Mutating a minibinder against an Oscillospiraceae amino acid racemase

The starting design is an 86-residue helical minibinder that lies across a helix and neighbouring loops of its target, an amino acid racemase from Oscillospiraceae. Every structure and outcome here comes from prediction, with nothing measured.

Target sequence: MKQKLGIIGGLGPMASAQFLELLTDRTDAATDQEHIEVFLYSRPQTPDRTAFLLGHSPESPYPVLLDSGRKLEQLGCGVLVMPCMTAYSFYPQLKAEFQARLINPILESAAVLKERGMKKVGIMATDGTLQVGTFQQALTDCGITPVVPDAAKQAEVMSIIYDDVKSGRPADMERFHAAAHSMRAQGAECVILGCTELSVIRQTQKIGSGFLDAMEVLADCAIRACGYRVKNAE

Starting binder: ESLAERMEKVGDFYLRRGFEDEEDIEDFFDFLFYIADETGGSPEENEREVTEFVRAFAERSLKDEDFRRRFLDAYENYLRRRRRRQ

In silico complex, binder last:
Amino acid sequence: MKQKLGIIGGLGPMASAQFLELLTDRTDAATDQEHIEVFLYSRPQTPDRTAFLLGHSPESPYPVLLDSGRKLEQLGCGVLVMPCMTAYSFYPQLKAEFQARLINPILESAAVLKERGMKKVGIMATDGTLQVGTFQQALTDCGITPVVPDAAKQAEVMSIIYDDVKSGRPADMERFHAAAHSMRAQGAECVILGCTELSVIRQTQKIGSGFLDAMEVLADCAIRACGYRVKNAE
Amino acid sequence: ESLAERMEKVGDFYLRRGFEDEEDIEDFFDFLFYIADETGGSPEENEREVTEFVRAFAERSLKDEDFRRRFLDAYENYLRRRRRRQ
Repeated sequence: MKQKLGIIGGLGPMASAQFLELLTDRTDAATDQEHIEVFLYSRPQTPDRTAFLLGHSPESPYPVLLDSGRKLEQLGCGVLVMPCMTAYSFYPQLKAEFQARLINPILESAAVLKERGMKKVGIMATDGTLQVGTFQQALTDCGITPVVPDAAKQAEVMSIIYDDVKSGRPADMERFHAAAHSMRAQGAECVILGCTELSVIRQTQKIGSGFLDAMEVLADCAIRACGYRVKNAE
Repeated sequence: ESLAERMEKVGDFYLRRGFEDEEDIEDFFDFLFYIADETGGSPEENEREVTEFVRAFAERSLKDEDFRRRFLDAYENYLRRRRRRQ
């Protein structure tokens, strides 16, 4: 009934810390003992996911992701998460190897948007995630038309992720909103925050409505999968 | 599709979503100007067109008198900031 949560983390380390905070904040618990038992394996040495997927590095993160998940299973974790959307490009291979339930926030996000009746949805994510097409495929499978930024706006998204957030600096909010507006101008009814660093922006800087935070979806699914309740904000 | 028609669609979108906080109001103004600036009009023409729309939208669609006043005050502050950037 109750399950321990394993976090395959360090992807990046800031995003993993913020995910743990988000998970804790969203868990309906009145005392420390009512919170989920969590093992965070923060392993920043894991090869860069985007660099590998784009062919800029020959070093695959997959063996490290697999090893990390197996170690968390040995600690008794029945539920696994990766607070890095780009890492889910390896989801079919990782899912096949794990006995624990690996939560896929990309699939869960598409399901939420389908339930809401969305027809066209924008995606903010890393180049690696967009190239593999994981969000695009999940949305299409749910009857939702995906929208992505053009090359110039996508370069700005990459700069926000790597030059701002991963470097420990506040995001350039003008460039962030310009990217979102460009997709809304194409008819997007909502914009997915499909990168953990973009979720950090939402948590630390006010961004307004009209976004679905895939990291929040991941946290809520993990809470429920472990047998706990998500707080109701009303 | 005309600028006016596009701005009406933006208005309908935000009414369905709702204005939950101040950031939603600012986002609404940003998006209207994004749309207007895409048309290639002069900054003065775009400001006039968006302002006319915002005032009509507030009068037509925002029924709570206190919220409508705050909304229009926020727009005036937004315009002052935008003009300083130009």

The binder's second helix supplies most of the interface. Its Asp27, Asp30, Phe31 and Tyr34 face the target helix carrying His181, Ser182, Arg184 and Ala185, while its Glu23 and Asp24 meet target loop residues Lys206 and Ser209. From the first helix, Phe13 rests on target Glu189 and Arg17 reaches target Ser209 and Gly210. Each design is built from, and compared with, the best one so far, called the incumbent.

1. Problem: What does I35R do in the binder's second helix? Solution: It ranks worse. Ile35 has no persistent contact with the target, yet with arginine the complex cannot be modelled reliably. The isoleucine may support the binder's own fold, a job poorly suited to a charged side chain.

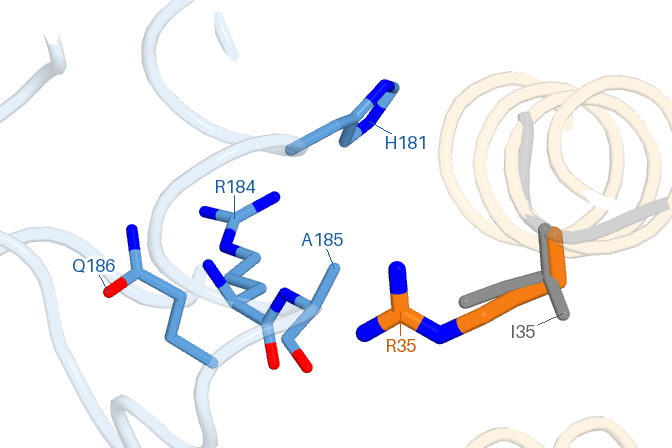
I35R laid onto the earlier pose near target His181, Arg184, Ala185 and Gln186, with the old side chain gray, the new one orange and target residues blue. In every panel, a dashed line is a polar contact in that particular model; the text counts only contacts that most of the models share.

2. Problem: How does Y34H fare, one position earlier? Solution: Predicted binding is weaker. Tyr34 lies against target His181, Ser182 and Ala185, whereas His34 leaves the binder's placement uncertain. A smaller, more polar ring probably covers this patch less well.

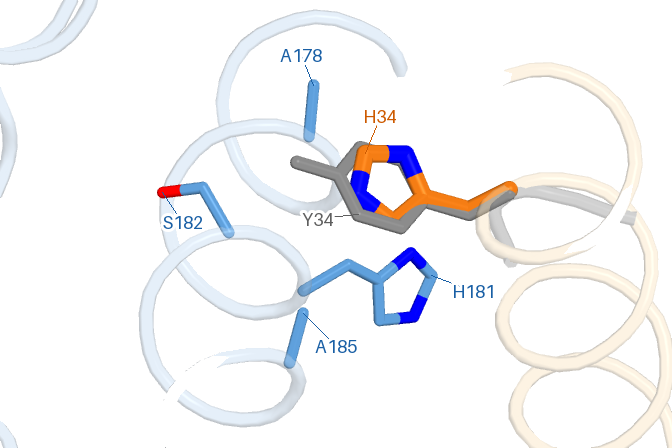
Y34H laid onto the earlier pose, with target Ala178, His181, Ser182 and Ala185.

3. Problem: What follows from D30S? Solution: The modelled interaction gets stronger. Asp30 only rests against target His181, while Ser30 also hydrogen-bonds to it, and binder Asp27 gives up its own bond to that histidine. A small, neutral hydroxyl seems to suit the spot. D30S joins the incumbent.

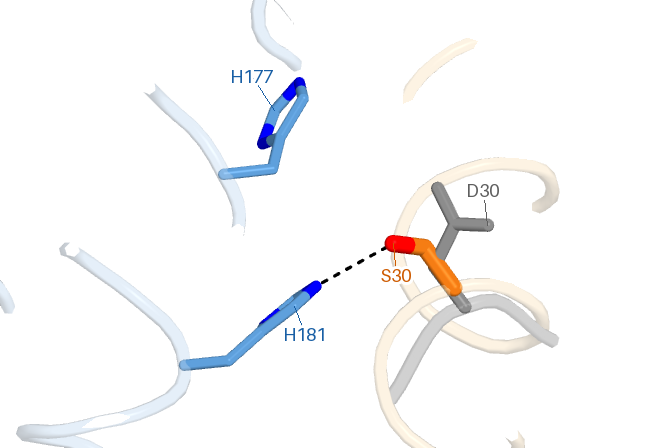
D30S beside target His177 and His181.

4. Problem: What is the effect of E23S+D27A? Solution: The pair is predicted to impair binding. Ser23 keeps the glutamate's contact with target Lys206 and adds a hydrogen bond to the backbone of target Gly208, while binder Arg85 comes against target Glu174. Ala27, however, loses the aspartate's salt bridge to target Arg184 and hydrogen bond to target His177. That loss is the likelier cause, though the mutations are not separated.

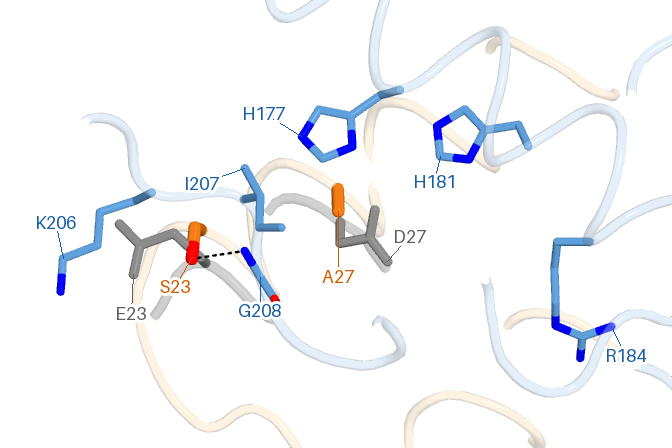
E23S+D27A with target His177, His181, Arg184, Lys206, Ile207 and Gly208.

5. Problem: How does Y34S compare with the incumbent? Solution: It ranks far worse. Tyr34 covers target His181 and Ser182, and serine yields no dependable complex. Since serine keeps a hydroxyl and histidine keeps a ring, the position appears to need tyrosine's large aromatic surface.

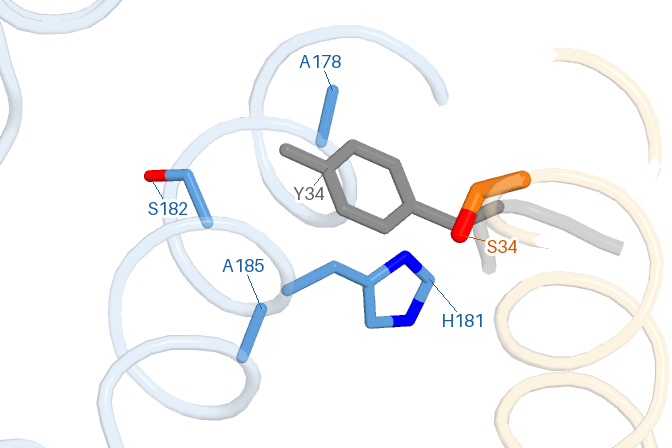
Y34S with target Ala178, His181, Ser182 and Ala185.

6. Problem: What happens with E20K+T39S, in a binder loop and the second helix? Solution: Predicted binding is stronger. Residue 20 only grazes target Ser209 before and after, and residue 39 has no lasting target contact in either form. The contacts neither explain the gain nor show which mutation matters. Both are carried forward.

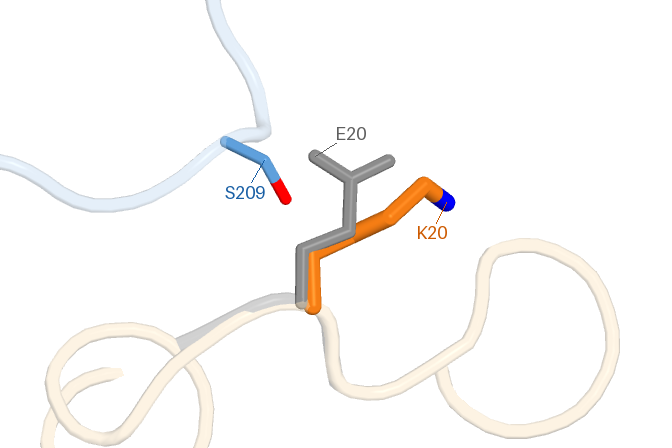
E20K near target Ser209.

7. Problem: What comes of R17E+F31M? Solution: The modelled interaction gets much weaker. Arg17 touches target Gly210 and sits near the like charge of target Arg184, while Phe31 presses on target His181, Arg184 and Ala185. Glutamate might seem a better neighbour for that arginine, but the double mutant has no trustworthy placement. Losing the phenyl ring could outweigh any benefit, or the charge reversal could itself be harmful.

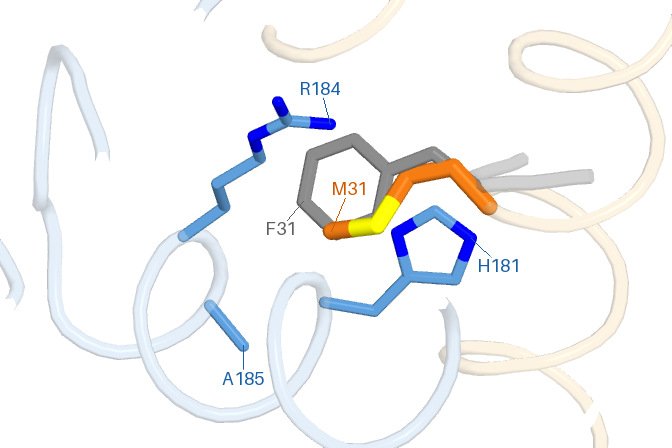
F31M with target His181, Arg184 and Ala185.

8. Problem: How does D24H perform? Solution: It is predicted to be highly damaging. Asp24 hydrogen-bonds to both the backbone and side chain of target Ser209, and with histidine the binder finds no convincing position. A compact carboxylate can accept bonds from a backbone amide and a hydroxyl together, a grip the bulkier ring probably cannot copy.

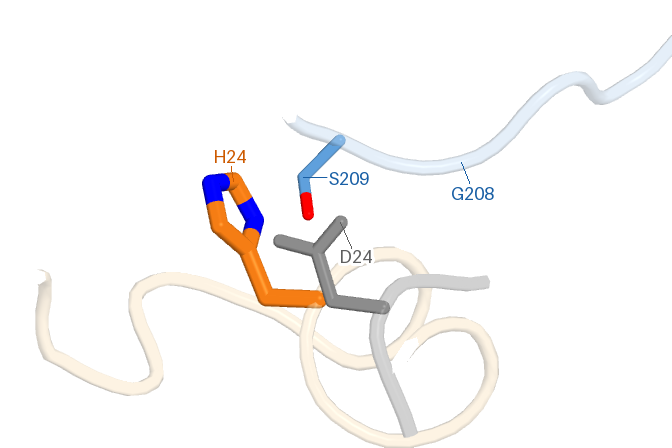
D24H beside target Gly208 and Ser209.

9. Problem: What does E23A do? Solution: It is predicted to improve binding. Glu23 lies along target Lys206, Ile207 and Gly208 without forming a salt bridge. Ala23 still meets the lysine and isoleucine, and the backbone of binder Phe31 gains a hydrogen bond to target His181. A short, helix-favoring side chain may let the binder settle more snugly. E23A enters the incumbent.

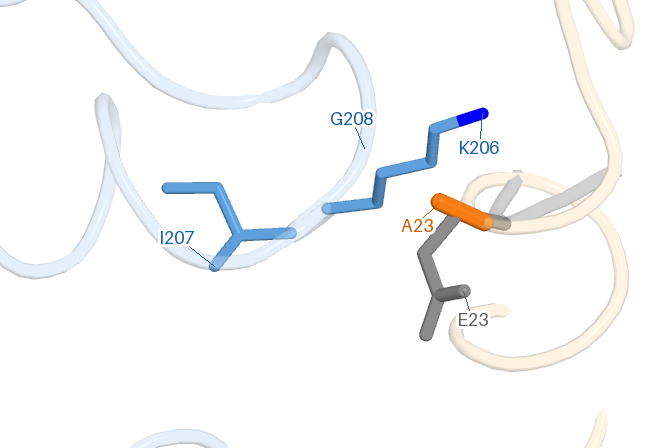
E23A against target Lys206, Ile207 and Gly208.

10. Problem: Where does I35F rank? Solution: Far worse than the incumbent. Phe35 reaches target Ala185, which Ile35 does not steadily touch, but binder Phe13 loses its contact with target Glu189. Like arginine, phenylalanine is larger than isoleucine, so extra bulk here may disturb how the binder's helices sit together.

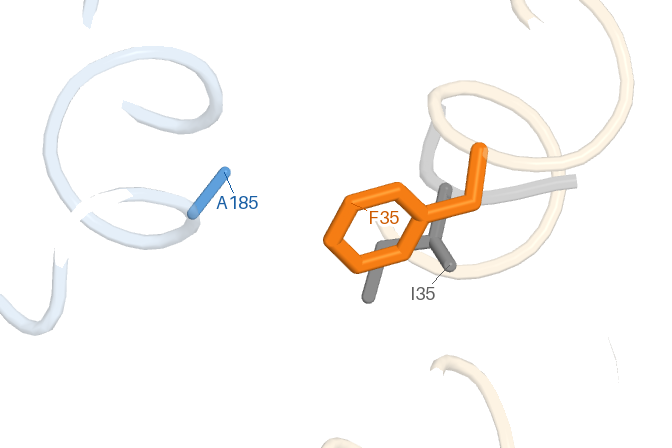
I35F beside target Ala185.

11. Problem: What results from S30V+E38I? Solution: Predicted binding is much weaker. Ser30 hydrogen-bonds to target His181 and Glu38 just brushes target Ala185, but the mutant complex is too uncertain to read. Valine cannot supply serine's hydrogen bond, which may contribute, although Ile38 could also be responsible.

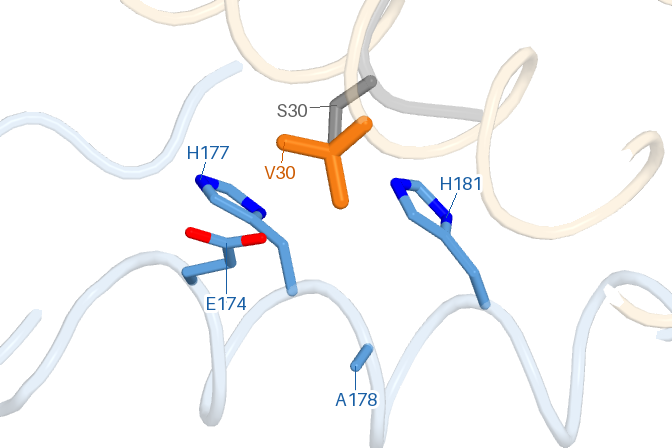
S30V with target Glu174, His177, Ala178 and His181.

12. Problem: What is the outcome of D37E? Solution: It is predicted to be tolerated, ranking about the same. Neither acid makes a regular contact with the target, so lengthening the side chain while keeping its charge plausibly matters little. The incumbent retains Asp37.

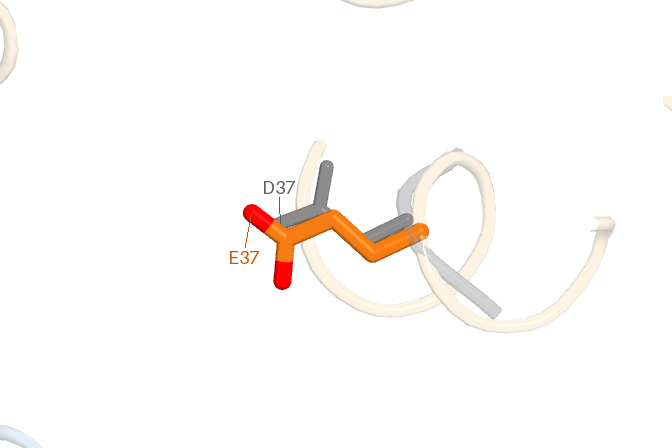
D37E, with no target residue close enough to be drawn.

13. Problem: How does F13L fare in the first helix? Solution: The modelled interaction gets weaker. Phe13 rests on target Glu189, which Leu13 hardly reaches, and a contact gained between binder Arg17 and target Gly210 does not compensate. The ring's reach and flat face seem to matter beyond hydrophobicity alone.

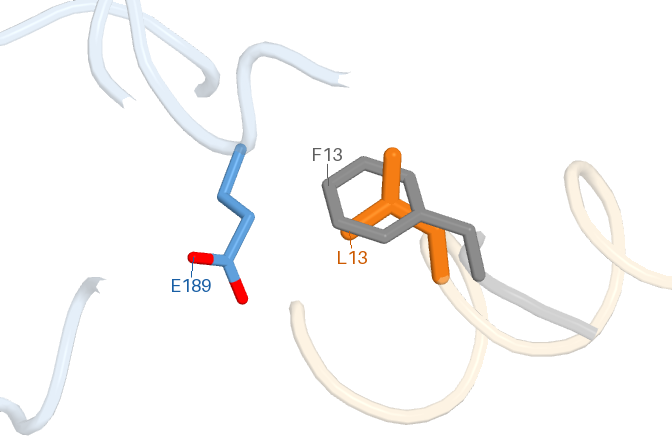
F13L beside target Glu189.

14. Problem: What does S30D do in the present incumbent? Solution: It ranks far worse. Asp30 still touches target His181 but lacks serine's hydrogen bond. The histidine bonds to binder Asp27 again and loses its bond to the backbone of binder Phe31. This mirrors design 3 and supports the case for serine.

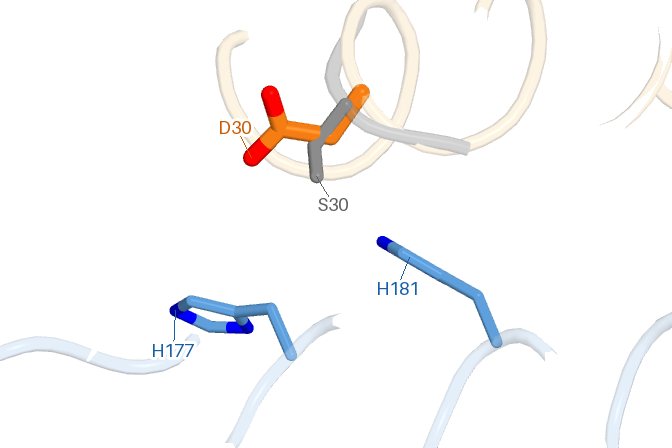
S30D with target His177 and His181.

15. Problem: What about R84A, in the fourth helix? Solution: Predicted binding is essentially unchanged. Neither arginine nor alanine engages the target consistently, and slightly more contact between binder Asp24 and target Ser209 brings no clear benefit. The mutation is not kept.

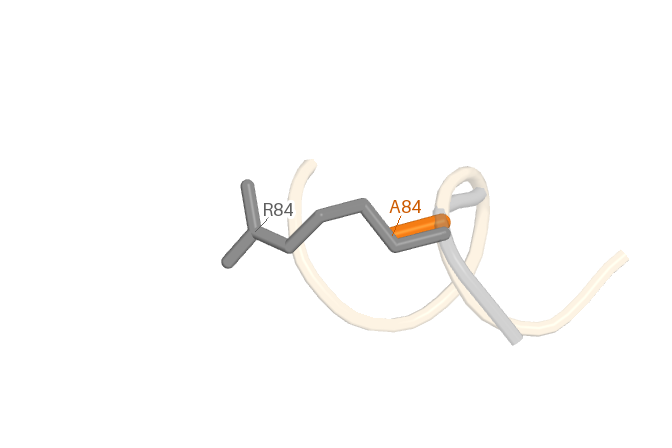
R84A, with no target residue near enough to be shown.

16. Problem: What is the effect of S30H? Solution: It is predicted to impair binding. Like serine, His30 hydrogen-bonds to target His181, and it also bonds to target Glu174 and leans on target His177. Yet, as with Asp30, target His181 gains a bond to binder Asp27 and loses the one to the backbone of binder Phe31. Added contacts do not guarantee a gain, and serine's small size may be what allows the better fit.

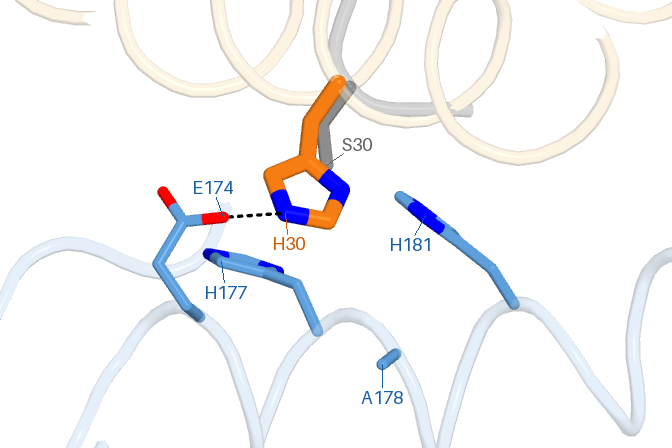
S30H among target Glu174, His177, Ala178 and His181.

17. Problem: How does F31I compare? Solution: The modelled interaction gets far weaker. Phe31 spreads over target His181, Arg184 and Ala185 while its backbone bonds to the histidine, and isoleucine leaves no credible bound arrangement. A branched aliphatic side chain probably cannot replace the flat ring, which also fits the result with methionine in design 7.

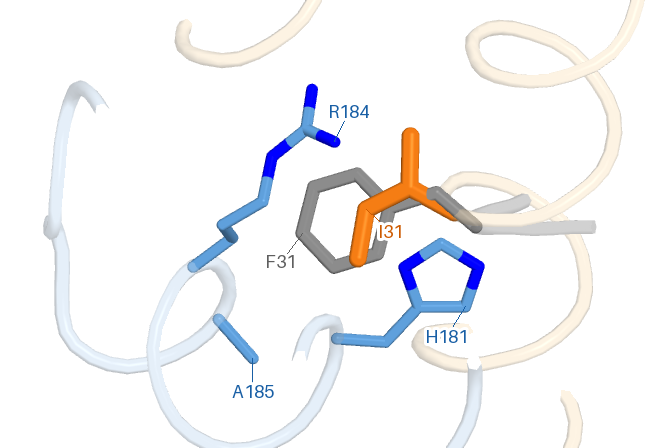
F31I with target His181, Arg184 and Ala185.

The best design overall is the one from step 9, carrying E20K+E23A+D30S+T39S. It ranks far better than the start, and its interface is predicted with confidence.

Final binder: ESLAERMEKVGDFYLRRGFKDEADIEDFFSFLFYIADESGGSPEENEREVTEFVRAFAERSLKDEDFRRRFLDAYENYLRRRRRRQ

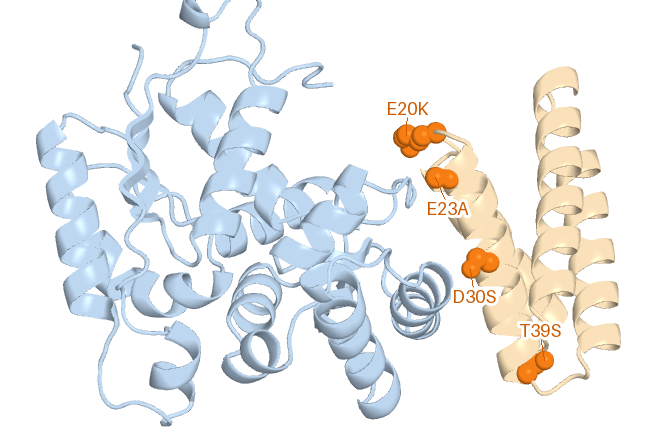
The final complex, with the target pale blue, the binder pale orange and side chains that differ from the start as orange spheres.

On the target helix around His181, Arg184 and Ala185, the predictions favor large aromatic side chains, Phe31 and Tyr34, with the small hydroxyl of binder Ser30 bonding to the histidine. At the target loops, they favor Asp24 gripping target Ser209, a short Ala23 against target Lys206 and Ile207, and Phe13 on target Glu189. Binder Asp27 pairs with target Arg184 and looks worth keeping, though it is changed only alongside another mutation. Binder Arg85 pairs with target Glu174 in the final model, but its value is untested.

The predictions argue against shrinking the binder's interface aromatics, replacing Asp24 with histidine, enlarging Ser30, or putting bulkier residues in place of Ile35. Binder positions 37 and 84, away from the target, accept the substitutions tried with little predicted effect.